# Designing a minibinder against an archaeal transglutaminase-like protein

A phenylalanine on a loop of the target, next in sequence to a second one, offers its ring to several binder side chains at once. Charged residues lie nearby, and a helical surface bearing a tryptophan extends the site. The target is an archaeal transglutaminase-like domain-containing protein, possibly just one domain of it, and the binder has 94 residues.

Target sequence: MKDAFSPANLGVMSKLTTPIKVQELIGSLSFNQGKRLSPVQVLEQRRADCLEAAVFAHAVFQFHGIDSFLIDLRAVHDEDHILCAYKSGSHLGAVAQSKFLHLRFRSPVYKTGRDLVMSYFEHYFNFFGELSLREFSVPIRLKKGGPWLSDPKETIKLEQYLDTVRHFKVDLPEKPLPKVSKERFWREILILPEGTRVGKEYRKEVRSREH

Starting binder: MKLKEFLKENPDKALEAVWDLMQLIDDNKNSSNFKEELRKFFEEKGYPKEILEFQMYIVDNALENLKKSRDKEDDEKLIKVLEEAKEVLKEFLK

A model of the two together, with the target as the first chain:
């Protein structure tokens, strides 16, 4: 851990003492659309996608001795997602980066990984209004102090591993589920989110024109 | 009128317009005449430029979302349909 991060970066990580502080940091990052980043690079470049943010969060939790693991979420006709789950006593919460606020933080009130994952189900729908979450992985733990902290090739290998790691199915009824209501569609997917990077940039543009 | 102000003053119209477009795309994604059906849809609706711009924004986000899907090959047909919808939207934004 200490060998991978600079003294300045260790200073930042030392202040991320709680899951909500980790969520606030990863939620503030610019969205990465380029080459894969390691946790060191995420912190140095202040950019991440959902995978890179979850892996960075896992590194921060390991730094603080907080038990954590990754969960890969698979969807149909929709973007996959990845959580960094954390333990608080006998319960699980999660941090995550997403364009959609409702797919981010979870307070540690879930007794099982399945309970935690299912808390996302009603919020996990695509731009057609179709509830899309289908599978979730076994817990994925990265070796403490491993090369994944600094080597972005390890992020690429992890991404490839997500294709093969064991997943459990979400237990769905045989009849197709109805699409989400127009109100939920608007509120959760279409409202230009003021709390996301895109929404923040849009609000800045509007404010500068109003003065 | 700026897009932000239009959306604030016309939220129900913006919602309906985006919802109707996305459902039309979904319902007709397997049609051999998809682009022509979409052109007829836009001709009949006569959406103002602000609505078309918002619809383009949503189609762009749907495309980005699908391109990050694990099952890209299964979604290639849907990606193509959304790219075609984007082409038609550009025609009406001219």

The structures and binding effects here all come from a prediction model, so they are plausible estimates rather than measurements. Every replacement is in the binder, and each variant is compared with its parent, the best design up to that point.

## Lys8→Val + Asp26→Leu

Lys8 has no steady partner, while Asp26 lies against target Phe128 and forms a salt bridge with target Lys179. What happens when both become nonpolar?

The pair is predicted to boost binding, and this variant becomes the parent. Val8 meets the target's Tyr202, Glu205 and Arg209, while Leu26 touches its Phe128 and Glu130. Added nonpolar contact may outweigh the lost salt bridge, though neither replacement can be credited alone.

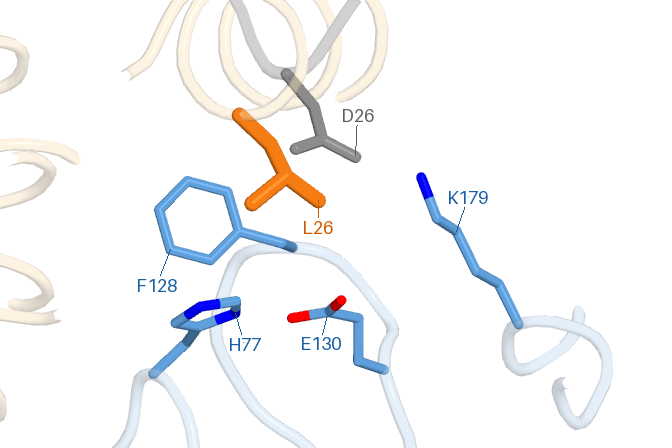
Asp26→Leu near target Phe128, Glu130 and Lys179, with the old side chain gray, the new one orange and target residues blue. The close-ups each come from a single predicted structure, whose polar contacts are dashed; the discussion ignores those that don't recur across predictions.

## Lys4→Ala

Lys4, in the first helix, rests against target Glu201 and Glu205. What does trimming it to alanine do?

Trimming is predicted to boost binding, so Ala4 is carried forward. It still touches Glu201, while binder Leu3 reaches target Val198 and binder Tyr57 gains a hydrogen bond to target Thr196. The smaller side chain may let these helices settle closer.

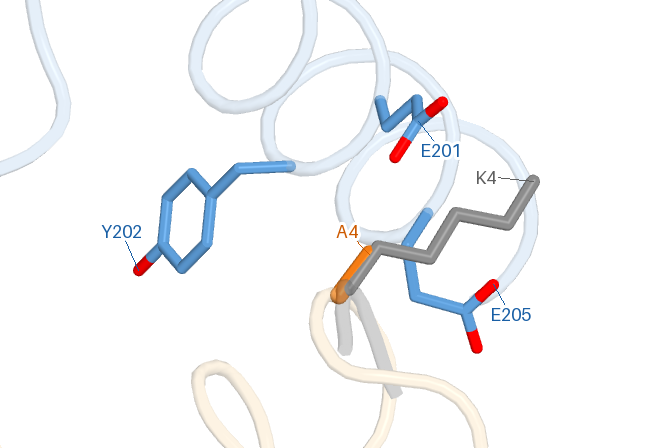
Lys4→Ala beside target Glu201, Tyr202 and Glu205.

## Asn65→Lys

Asn65 hydrogen-bonds to target Asp78 and touches target Glu79 and Phe127. How does a positive charge fare here?

Predicted binding stays about the same, and the parent stands. Lys65 forms a salt bridge with Asp78 and also reaches target Phe100, perhaps just exchanging one adequate polar contact for another.

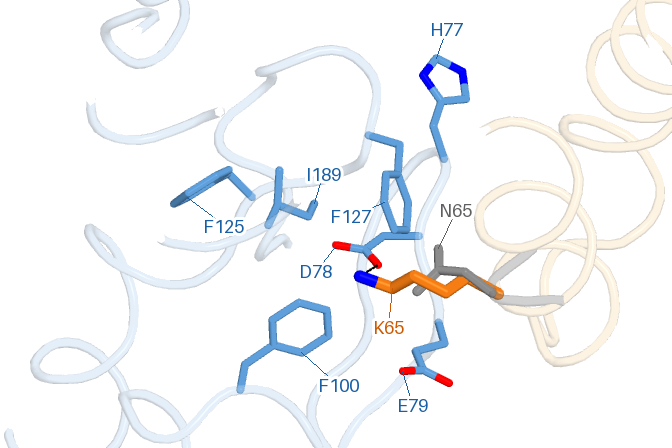
Asn65→Lys near target Asp78, Glu79, Phe100 and Phe127.

## Leu26→Tyr + Lys68→Arg

Leu26 touches target Phe128 and Glu130, and Lys68 pairs with target Glu79. Do larger side chains make a difference?

Little change in binding is predicted, so neither is kept. Tyr26 adds contact with target His77 and a hydrogen bond to Glu130, and Arg68 preserves the salt bridge. Losses elsewhere, including binder Lys29's hydrogen bond to His77, may offset the gains.

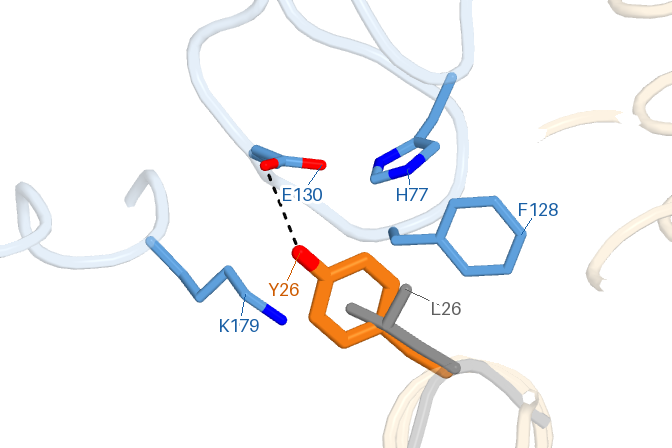
Leu26→Tyr among target His77, Phe128 and Glu130.

## Ala14→Met + Leu15→Ala + Met22→Gln

In the second helix, Ala14 and Leu15 touch target Trp186, Leu15 also meets target Lys182, and Met22 lies against both loop phenylalanines. What follows from replacing all three?

This variant is predicted to diminish binding sharply and is dropped. Met14 still meets Trp186, but Ala15 hardly reaches its partners. Gln22 hydrogen-bonds to the backbone of target Phe127, while binder Gln23 loses its bond to that of Phe128. Poorer nonpolar cover of the rings is a plausible cause, with no single replacement isolated.

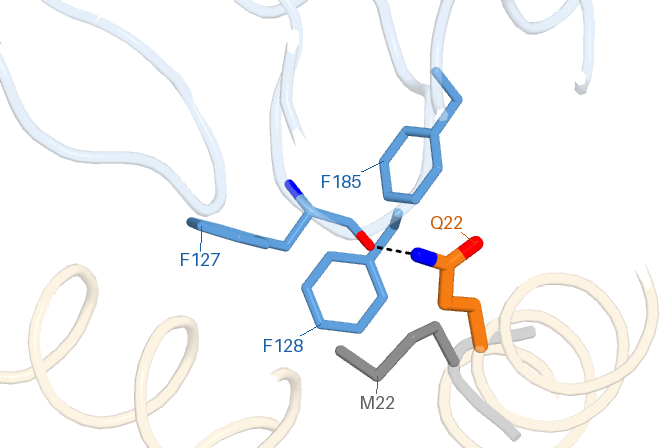
Met22→Gln beside target Phe127, Phe128 and Phe185.

## Lys29→Phe

From a binder loop, Lys29 hydrogen-bonds to target His77. What if an aromatic ring takes its place?

The model predicts essentially unchanged binding, and Lys29 stays. Phe29 only grazes His77, which suggests the hydrogen bond contributes little.

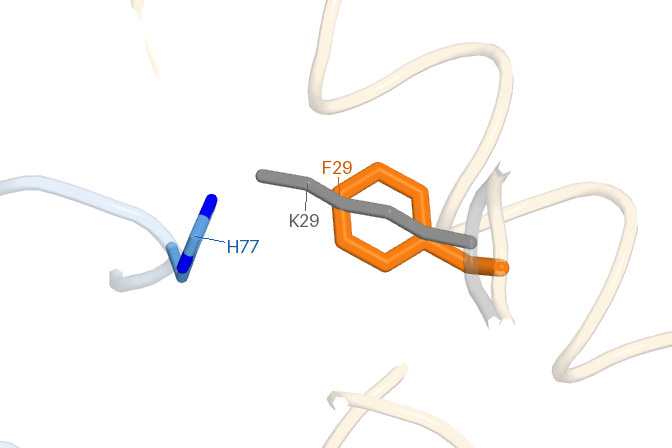
Lys29→Phe near target His77.

## Leu15→Gln + Phe54→Ile

Leu15 touches target Lys182 and Trp186, while Phe54 sits against the target's Trp186, Leu190 and Val198. How does the interface respond to this pair?

Binding is predicted to hold level, leaving the parent in place. Gln15 retains Trp186, and Ile54 keeps all of the ring's partners. Binder Val18, Tyr57 and Ile58 gain nonpolar contacts, possibly making up for those lost around target Lys182.

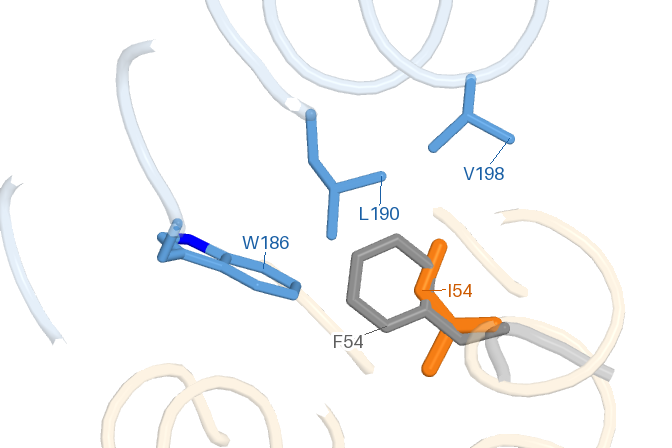
Phe54→Ile against target Trp186, Leu190 and Val198.

## Leu3→Tyr

Leu3 rests on target Val198. What does a larger ring with a hydroxyl bring?

Tyrosine is predicted to diminish binding and is discarded. It keeps Val198 and hydrogen-bonds to target Arg197 and Glu201, while binder Tyr57 loses its bond to target Thr196. These contacts do not clearly explain the decline, though the ring may be too bulky here.

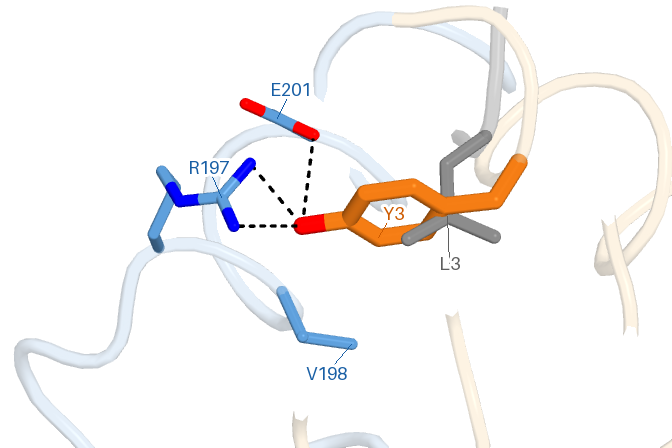
Leu3→Tyr near target Arg197, Val198 and Glu201.

## Asn61→Met + Leu66→Met + Leu78→Arg

Asn61 touches target Phe127, Leu66 touches target His77 and Asp78, and binder Leu78 lies against target His77 and Phe128. What do two methionines and an arginine do?

Together they are predicted to boost binding, and all three enter the new parent. Met61 extends from Phe127 to target Pro193 and Thr196, Met66 meets His77 and Phe128, and Arg78 forms a salt bridge with target Glu130. Flexible nonpolar chains and a complementary charge probably suit this surface, but their separate shares are unknown.

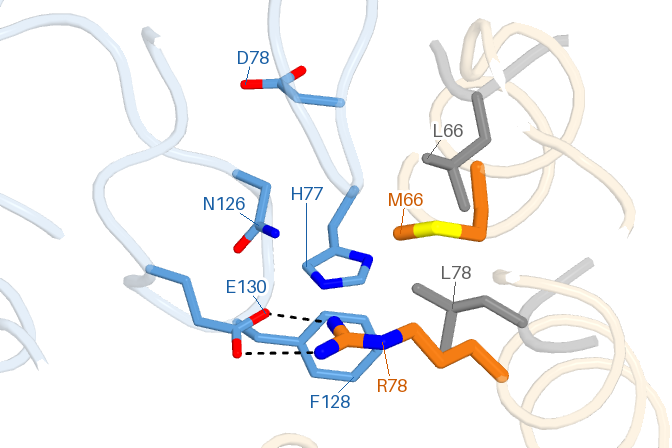
Leu78→Arg and Leu66→Met around target His77, Phe128 and Glu130.

## Glu16→Asp

Glu16 lies against target Lys182 and forms a salt bridge with it. Does the length of the acid matter?

Shortening it has no appreciable predicted effect on binding, and Glu16 remains. Asp16 keeps the salt bridge, presumably because the flexible lysine can reach either acid.

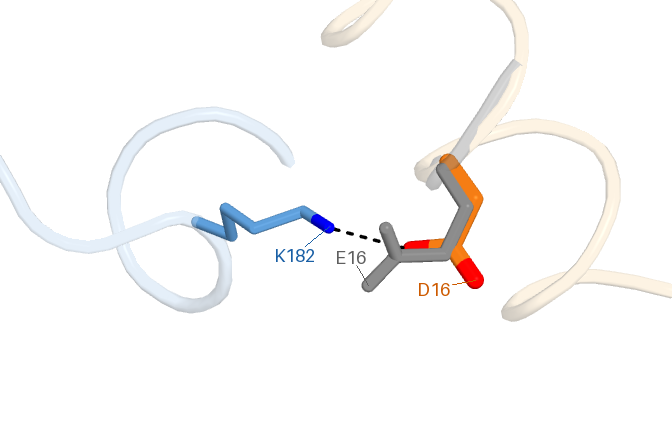
Glu16→Asp beside target Lys182.

## Tyr57→Ile

Tyr57 hydrogen-bonds to target Thr196 and touches target Val198. What happens without the ring and its hydroxyl?

The variant is predicted to bind much like the parent, which is retained. Ile57 contacts only Val198, so the hydrogen bond appears dispensable.

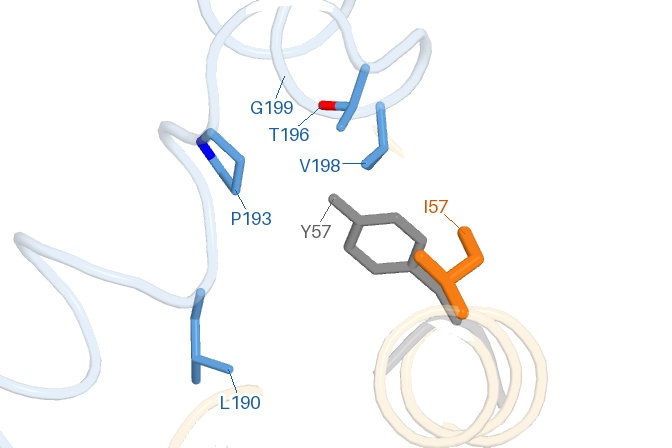
Tyr57→Ile near target Thr196 and Val198.

## Glu9→Lys + Arg70→Lys + Asp75→Ile

Glu9 pairs with target Arg209. Arg70 pairs with target Asp80 and Asp163, close to the like-charged target Arg74, and Asp75 hydrogen-bonds to target His77. What comes of rearranging these charges?

No real shift in binding is predicted, and none of the three is adopted. Lys70 keeps both salt bridges, and Ile75 still touches His77. Lys9 puts a like charge beside Arg209, but binder Glu5 takes over that salt bridge, which may compensate.

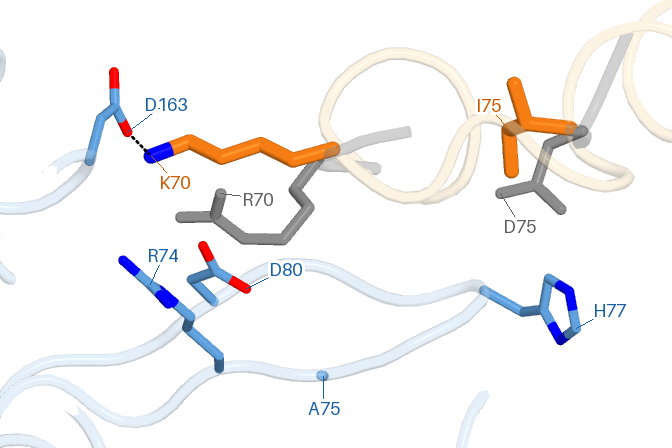
Arg70→Lys and Asp75→Ile near target Arg74, His77, Asp80 and Asp163.

## Asn65→Lys

In the current parent, Asn65 hydrogen-bonds to both target Asp78 and Glu79 and touches target Phe127. How does lysine fare in this setting?

Predicted binding is again about level, so Asn65 stays. Lys65 forms salt bridges with both acids, but the cost of shedding water from the charges may cancel the benefit.

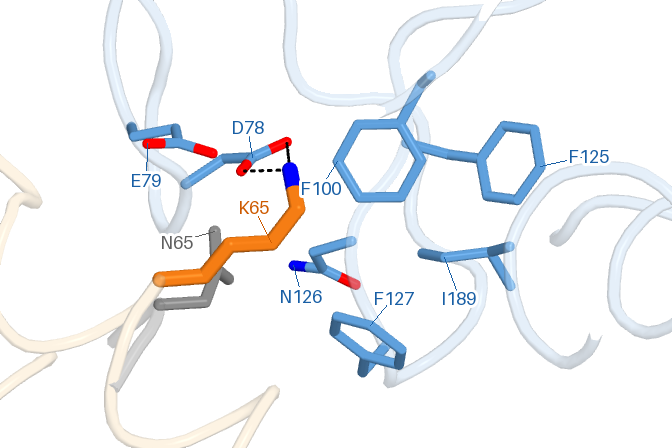
Asn65→Lys beside target Asp78, Glu79, Phe100 and Phe127.

## Ala62→Leu

Ala62, in the fourth helix, touches target Phe127. What does a larger nonpolar side chain do here?

Leucine is predicted to diminish binding greatly and is not kept. It reaches both target phenylalanines, but binder Met66 loses Phe128 and binder Asn65 loses its bond to target Asp78. The extra bulk probably crowds a close fit between helix and loop.

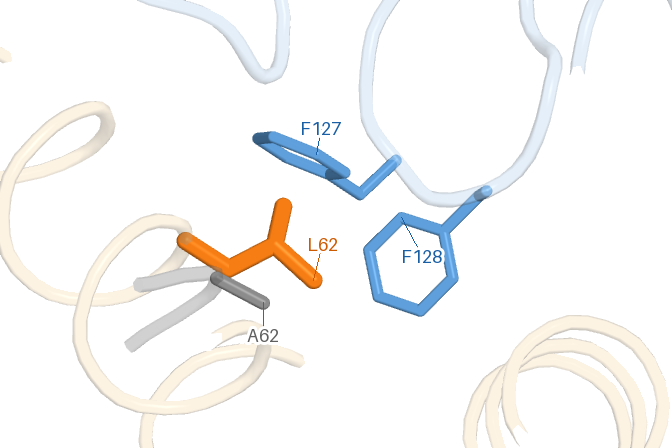
Ala62→Leu against target Phe127 and Phe128.

## Arg78→Glu

Binder Arg78 touches target His77 and pairs with target Glu130. What is the effect of reversing its charge?

The reversal is predicted to diminish binding, so Arg78 remains. Glu78 hydrogen-bonds to His77, but the salt bridge is gone. An acid is likely a poor neighbor for Glu130.

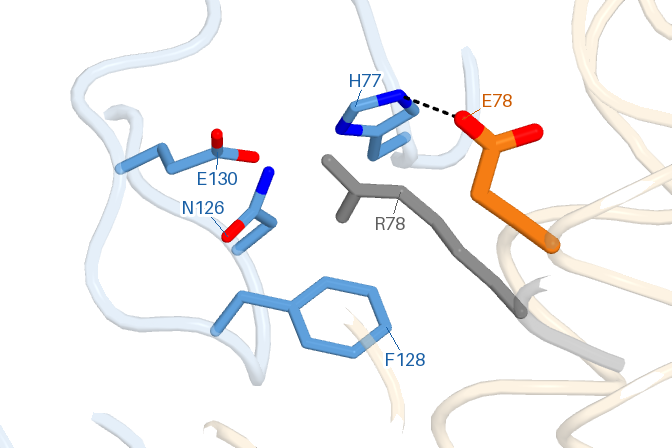
Arg78→Glu near target His77, Phe128 and Glu130.

## Glu5→Arg + Leu7→Gln + Asp75→Glu

Glu5 touches the like-charged target Glu205, Leu7 lies against target Trp186 and Tyr202, and Asp75 hydrogen-bonds to target His77. How does this combination fare?

It is predicted to diminish binding, and the parent is kept. The binder shifts position, leaving Arg5 and Gln7 without steady partners and Glu75 just brushing His77. Binder Leu3, Ala4 and Val8 also lose contacts. Removing Leu7's nonpolar hold may loosen the first helix, though this variant cannot single it out.

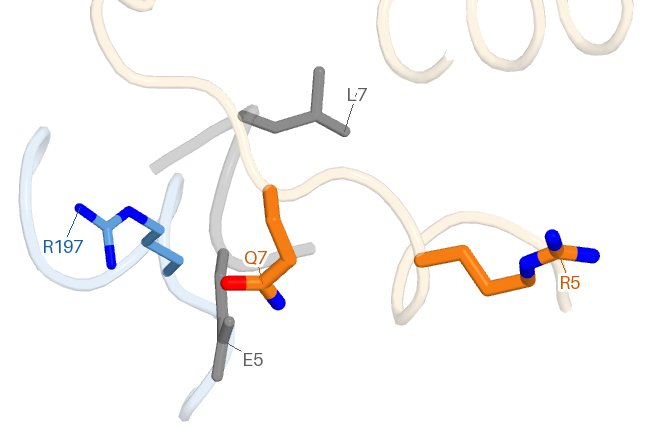
Glu5→Arg and Leu7→Gln with target Arg197, the old binder laid onto the new pose.

## Met61→Pro + Met66→Phe + Leu82→Lys

Met61 spans target Phe127, Pro193 and Thr196. Met66 touches target His77 and Phe128, and Leu82 also meets Phe128. What results from changing all three?

A steep loss of binding is predicted, and the variant is set aside. Pro61 scarcely reaches Phe127, Phe66 keeps the same partners, and Lys82 has no steady contact. Binder Asn65 also loses its hydrogen bonds. Proline may distort the helix and lysine may uncover Phe128, but the effects cannot be separated.

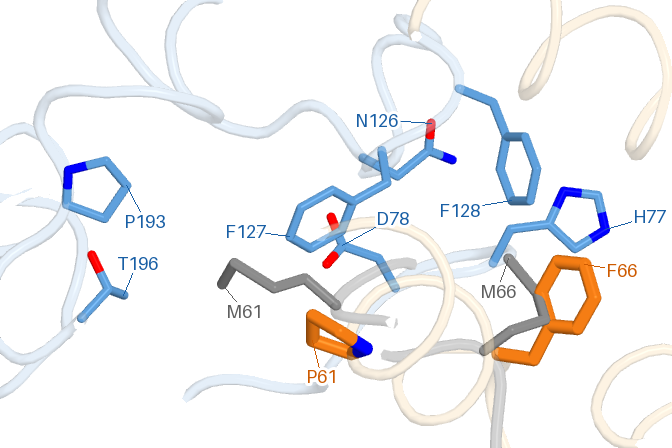
Met66→Phe and Met61→Pro near target His77, Phe127, Phe128, Pro193 and Thr196.

## The resulting design

The best design carries Lys4→Ala + Lys8→Val + Asp26→Leu + Asn61→Met + Leu66→Met + Leu78→Arg. These replacements are predicted to boost binding greatly over the start, and the modelled interface is confident.

Final binder: MKLAEFLVENPDKALEAVWDLMQLILDNKNSSNFKEELRKFFEEKGYPKEILEFQMYIVDMALENMKKSRDKEDDEKRIKVLEEAKEVLKEFLK

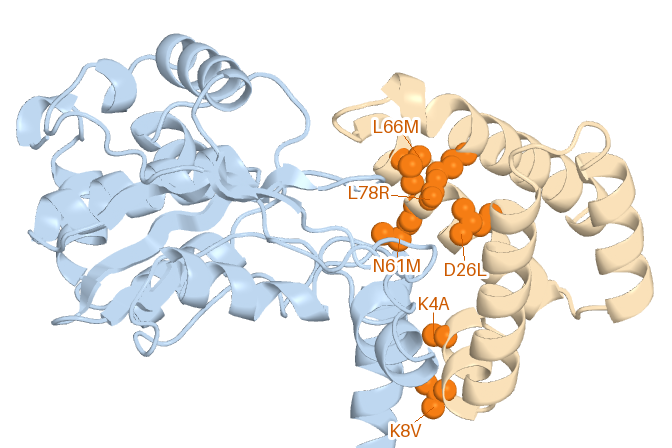
The whole final complex, with the target pale blue, the binder pale orange and side chains that differ from the start as orange spheres.

## What this target wants from a binder

The predictions favor nonpolar cover for the target's Phe127 and Phe128, supplied by binder Met22, Ile25, Leu26, Met61, Met66 and Leu82, with a small alanine at 62. On the target's helical surface, from Trp186 to Arg209, they favor nonpolar side chains at binder positions 3, 7, 8, 15 and 54, and alanine over lysine at 4. Much of this evidence comes from grouped replacements, so it supports the patches more firmly than individual residues.

Among charges, the predictions favor arginine over glutamate at binder position 78, facing target Glu130. Binder positions 16 and 70 hold their salt bridges with either side chain of matching charge, and 29, 57 and 65 tolerate the alternatives tried. New hydrogen bonds or salt bridges alone do not guarantee a predicted gain.

The models argue against extra bulk at 62, tyrosine at 3 and an acid at 78. Less specifically, they disfavor combinations that put proline into the fourth helix or make positions 7, 22 or 82 polar.